# Shaping a minibinder against a bacterial Hpt domain

The target is an Hpt (histidine phosphotransfer) domain-containing protein from *Paraburkholderia fungorum*, possibly represented here by just one domain. Its binding site is mostly helical, with nonpolar Leu27, Met34, Phe38, Leu41, Leu42 and Met78 alongside charged residues such as Glu26, Asp33 and Arg77.

Target sequence: MRLDDPRGDVALTTSELRALGNAIHELACGDVDMAHHFMRLLIDTNRTTLTALCDAVHRSSWDQMCSAAHKLAGSMRMLDCTNSLAVLAQFETMARRHQRDHVLAVLPAIIDLVGNLESALYSLLAGTEHTDYPVRSS

Starting minibinder, 90 residues: MSDYIDFLIEMAAKAILLYMEKAEKKGKKKVSKDEIKEKVKKWAFHIAKKMGMSKEEYQLLEDLIDRLGEAEDPEDIREIVKDAKKELKQ

All structures, and all gains or losses in binding, are computed rather than measured. Each round makes substitutions in the binder and is compared with the parent sequence, the best design up to then.

## 1. What does an aromatic ring do at position 10?

Tyrosine in place of Glu10 is predicted to be severely damaging. Both side chains lie against the target's Leu41 from the binder's first helix, so contacts do not explain the loss. Added bulk or the missing negative charge might.

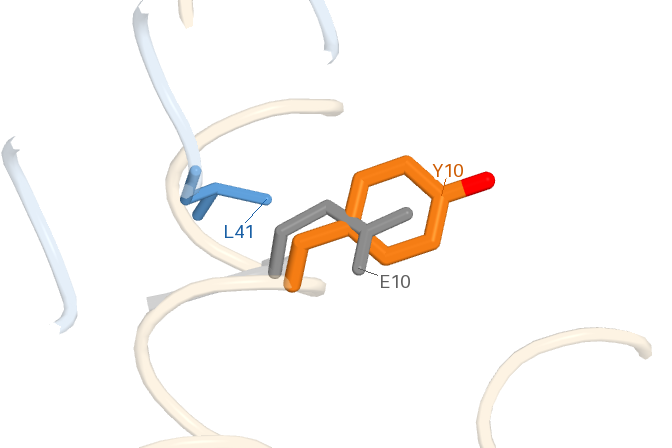
Tyrosine in place of Glu10 near the target's Leu41, with the old side chain gray, the new one orange and target residues blue. The close-ups each come from a single predicted structure, whose polar contacts are dashed; only those that persist from model to model count as bonds in the text.

## 2. How does tyrosine fare at position 51?

With tyrosine in place of Met51, the modelled interface improves. Methionine, in the second helix, touches the target's Arg77 and Met78. Tyrosine gives up Arg77 but keeps Met78 and hydrogen-bonds to its backbone, a plausible source of the gain. Tyr51 joins the parent sequence.

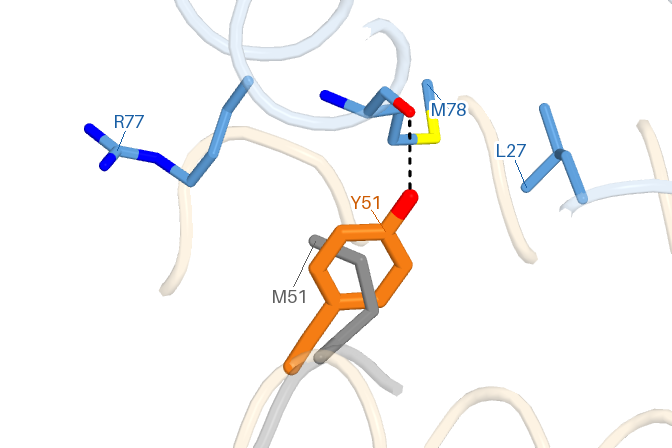
Tyrosine in place of Met51, with the target's Leu27, Arg77 and Met78.

## 3. What follows from changing positions 4 and 47?

Glutamine in place of Tyr4, with phenylalanine in place of Ile47, makes the modelled interface deteriorate sharply. The loop residue Tyr4 covers the target's Gly74, Arg77 and Met78, whereas glutamine only grazes Gly74. Phe47 keeps the target's Leu27 and adds Met78.

The binder also loses Asp3's salt bridge to Arg77 and Trp43's hydrogen bond to the Leu27 backbone. Either substitution could be responsible.

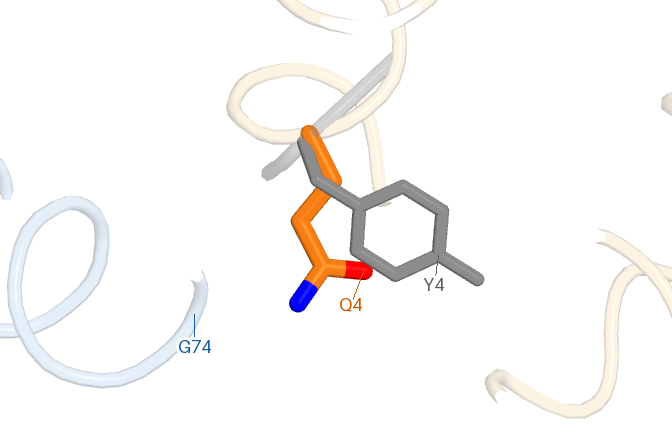
Glutamine in place of Tyr4 near the target's Gly74, with the old binder overlaid on the new pose.

## 4. What happens when positions 22 and 88 change together?

Arginine in place of Lys22 and phenylalanine in place of Leu88 are together predicted to be advantageous. Arginine preserves lysine's salt bridges to the target's Asp31 and Asp33, while position 88, in the fourth helix, has no lasting target contact either way. The contacts offer no clear explanation, and neither substitution can be credited alone. Both are carried forward.

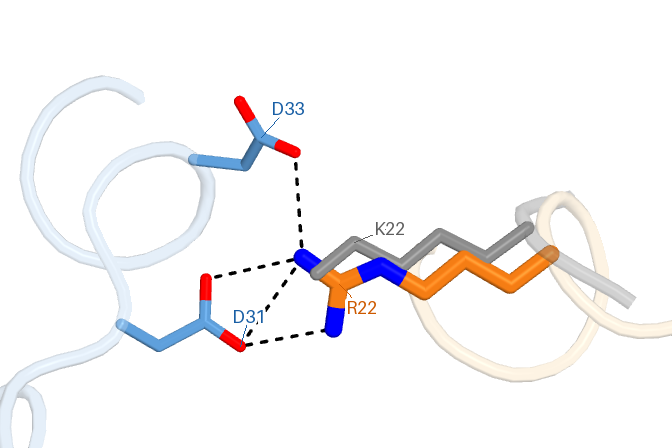
Arginine in place of Lys22, with the target's Asp31 and Asp33.

## 5. What does leucine do at position 19?

The modelled interface deteriorates with leucine in place of Tyr19. Tyrosine just brushes the target's Asp31 and Met34, and leucine holds neither. The binder's Trp43 also loses Met34, so the ring may help position its neighbors.

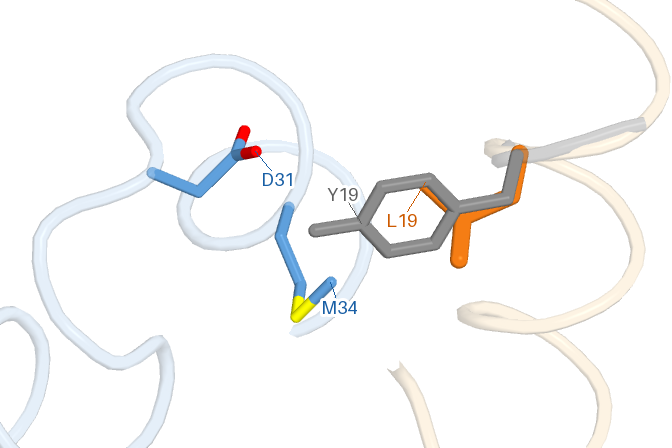
Leucine in place of Tyr19, with the target's Asp31 and Met34.

## 6. What if the charge at position 10 is reversed?

Lysine in place of Glu10 is predicted to be damaging. It still meets the target's Leu41, but the binder's Tyr4 slips off Arg77, and Phe7 off Lys71 and Gly74. Like tyrosine, lysine removes a negative charge, which may help seat this end of the binder.

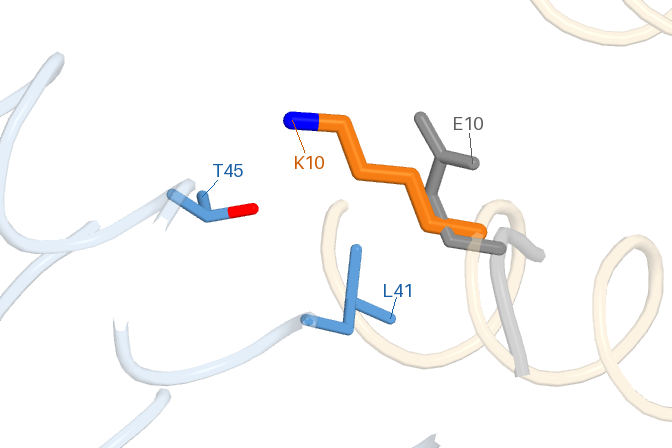
Lysine in place of Glu10, with the target's Leu41 and Thr45.

## 7. What about a charge reversal at position 14?

Glutamate in place of Lys14 is predicted to be tolerated, with little net change. Lysine rests against the target's His37, while glutamate hydrogen-bonds to it, apparently an even trade. The parent sequence keeps lysine.

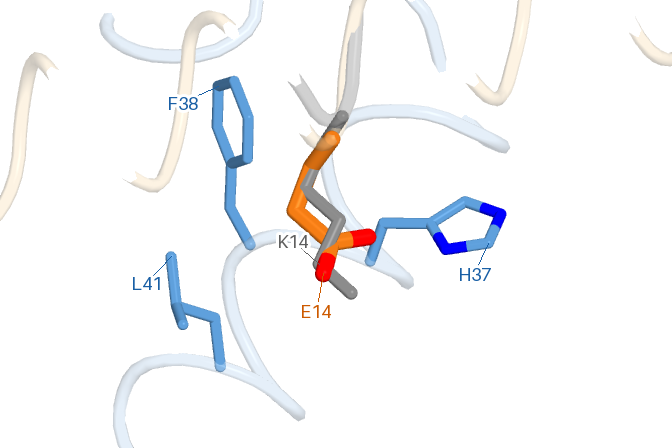
Glutamate in place of Lys14, with the target's His37, Phe38 and Leu41.

## 8. How does tyrosine at position 10 behave in the current parent sequence?

Tyrosine in place of Glu10 is again predicted to be damaging, though less severely. Contact with the target's Leu41 persists. The binder's Leu18 and Tyr19 gain His37 and Met34 respectively, but Phe7 loses Lys71 and Met11 loses Leu41, suggesting an unhelpful shift of the helix.

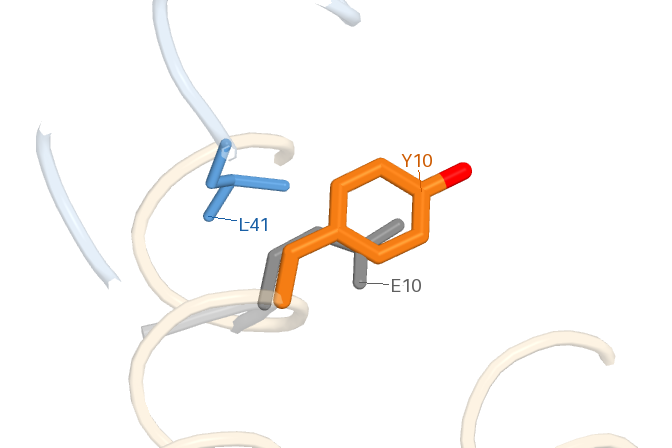
Tyrosine in place of Glu10 beside the target's Leu41.

## 9. How does position 50 respond to an acid?

Glutamate in place of Lys50 is predicted to be highly damaging. Lysine, in the second helix, forms salt bridges with the target's Glu26 and Asp80, and an acid there would probably be repelled. The variant cannot be placed reliably on the target, so its own contacts are uncertain.

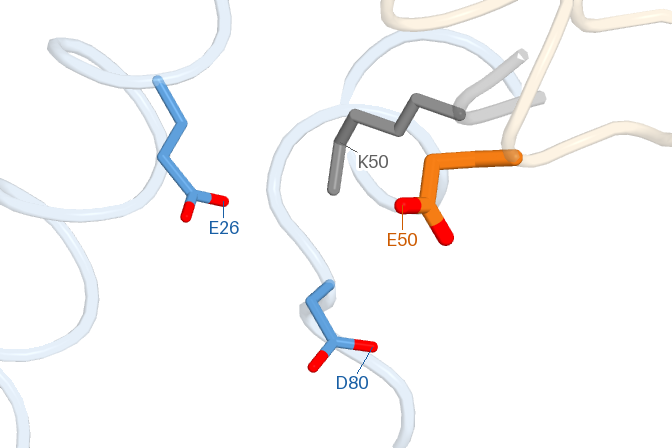
Glutamate in place of Lys50, with the target's Glu26 and Asp80.

## 10. What do serine and phenylalanine do in the opening loop?

With serine in place of Asp3 and phenylalanine in place of Tyr4, the modelled interface deteriorates. Phenylalanine retains tyrosine's contacts. Serine keeps the target's His70 but loses Gly74 and the Arg77 salt bridge, and the binder's Lys50 loses its bridge to Glu26. Weaker charge pairing is a plausible cause, though neither substitution is tested alone.

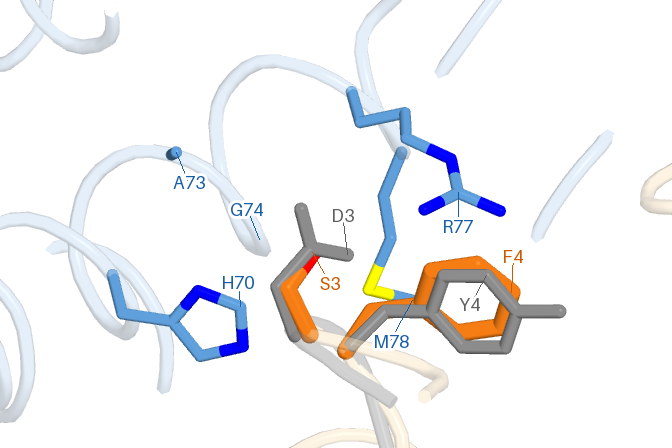
Serine in place of Asp3 and phenylalanine in place of Tyr4, with the target's His70, Ala73, Gly74, Arg77 and Met78.

## 11. Does the charge at position 6 matter?

Glutamine in place of Asp6 leaves the modelled interface about as good as before. Both only skim the target's Lys71, which may be why the charge counts for little. Asp6 stays.

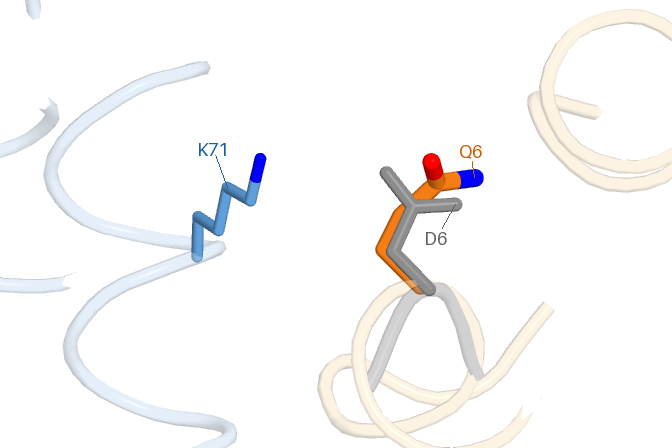
Glutamine in place of Asp6 near the target's Lys71.

## 12. What comes of smaller side chains at positions 7 and 11?

Leucine in place of Phe7, with alanine in place of Met11, is predicted to be very damaging. Leucine keeps the target's Leu42 and Met78 and adds Leu41, but drops Thr45, Lys71, Gly74 and Ser75. Methionine spans the target's Leu27, Phe38, Leu41, Leu42 and Met78, while alanine reaches only Phe38. The pair probably leaves this nonpolar surface underfilled.

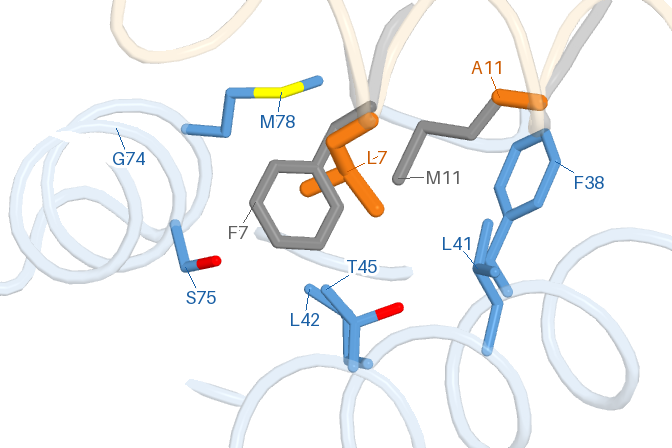
Leucine in place of Phe7 and alanine in place of Met11, with target residues including Phe38, Leu41, Leu42 and Met78.

## 13. What if tyrosine moves from position 4 to position 8?

The modelled interface deteriorates with glutamine in place of Tyr4 and tyrosine in place of Leu8. Glutamine retains only the target's Gly74, and Tyr8 simply repeats leucine's contact with Met78. The binder's Tyr51 also loses its hydrogen bond to that residue's backbone. Gln4 is shared with round 3, which casts suspicion on it without isolating it.

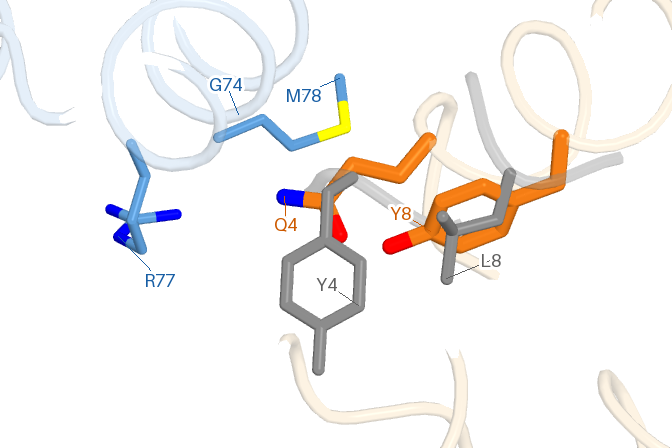
Glutamine in place of Tyr4 and tyrosine in place of Leu8, with the target's Gly74, Arg77 and Met78.

## 14. What does leucine at position 7 do alone?

Leucine in place of Phe7 is predicted to be advantageous. It gives up the target's Thr45, Lys71 and Gly74, keeps Leu42, Ser75 and Met78, and gains Leu41. The binder's Asp3 also forms a backbone hydrogen bond to His70, so the smaller side chain may let this end settle better.

Leu7 enters the parent sequence. The result points to Ala11, alone or in combination, as the problem in round 12.

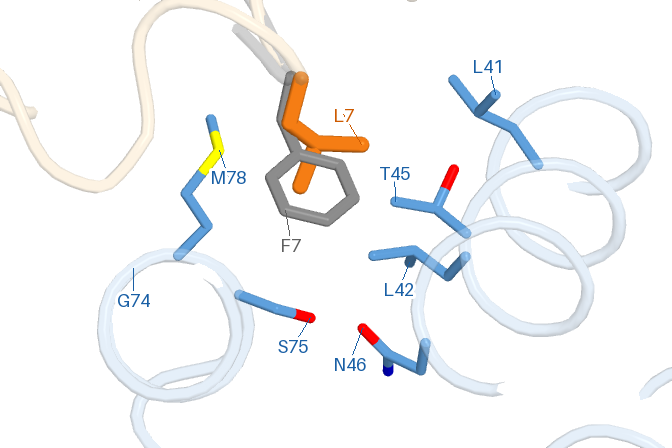
Leucine in place of Phe7, with target residues including Leu41, Leu42, Ser75 and Met78.

## 15. How does a branched side chain fare at position 11?

Isoleucine in place of Met11 makes the modelled interface deteriorate markedly. It keeps the target's Leu27, Phe38 and Met78 but trades Leu42 for Leu41, and the binder's Ser2 and Asp3 lose their hydrogen bonds to His70. Like alanine, isoleucine misses Leu42, suggesting that methionine's flexible reach matters.

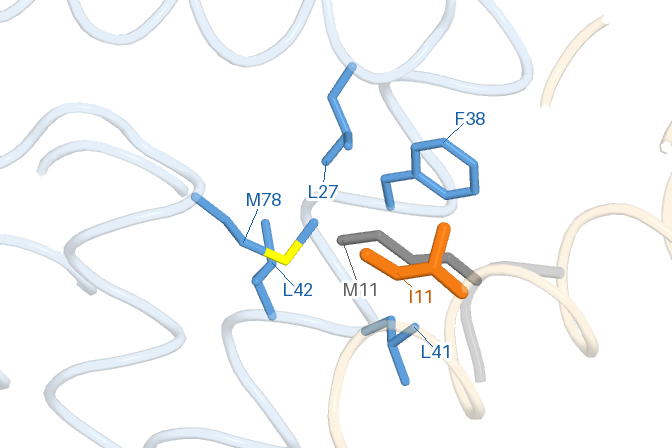
Isoleucine in place of Met11, with the target's Leu27, Phe38, Leu41, Leu42 and Met78.

## 16. What does lysine at position 10 do alongside glutamate at position 60?

Lysine in place of Glu10 and glutamate in place of Leu60 are jointly predicted to be damaging. Position 10 still touches the target's Leu41, and position 60, in the third helix, stays off the interface. Contacts leave the loss unexplained. It agrees with round 6, although Glu60 may contribute.

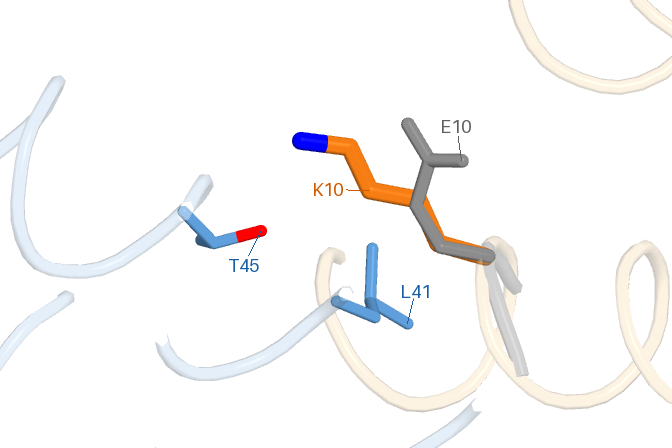
Lysine in place of Glu10, with the target's Leu41 and Thr45.

## What does this target want from a binder?

The best design comes from round 14 and carries Leu7, Arg22, Tyr51 and Phe88. Its interface is confidently modelled and predicted to be far better than the starting one.

Final sequence: MSDYIDLLIEMAAKAILLYMERAEKKGKKKVSKDEIKEKVKKWAFHIAKKYGMSKEEYQLLEDLIDRLGEAEDPEDIREIVKDAKKEFKQ

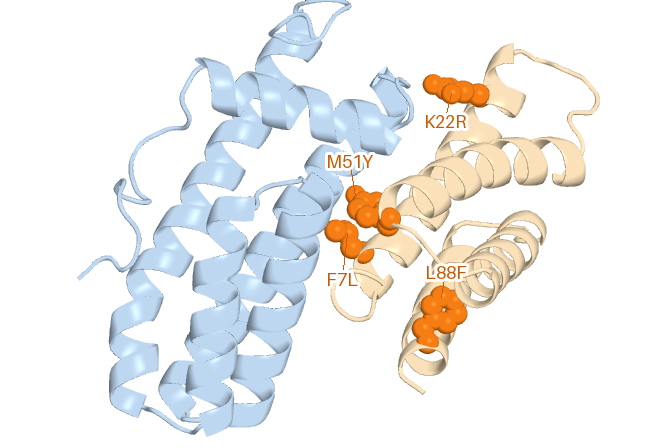
The final complex, with the target pale blue, the binder pale orange and side chains that differ from the start as orange spheres.

The predictions favor a closely fitted nonpolar center: binder Leu7 against the target's Leu41, Leu42 and Met78, and a long, flexible Met11 reaching Leu27, Phe38, Leu42 and Met78. Binder Tyr51 combines packing with a hydrogen bond to the target's backbone. Trp43 does likewise, though it is never varied.

Around that center, they favor complementary charges: binder Lys50 facing Glu26 and Asp80, a basic residue at 22 facing Asp31 and Asp33, and probably Asp3 facing Arg77. Glu10, Tyr19 and probably a ring at position 4 are worth keeping, while positions 6 and 14 accept the polar alternatives tried.

The predictions argue against an acid at binder position 50, a shorter or branched side chain at 11, tyrosine or lysine at 10, and leucine at 19.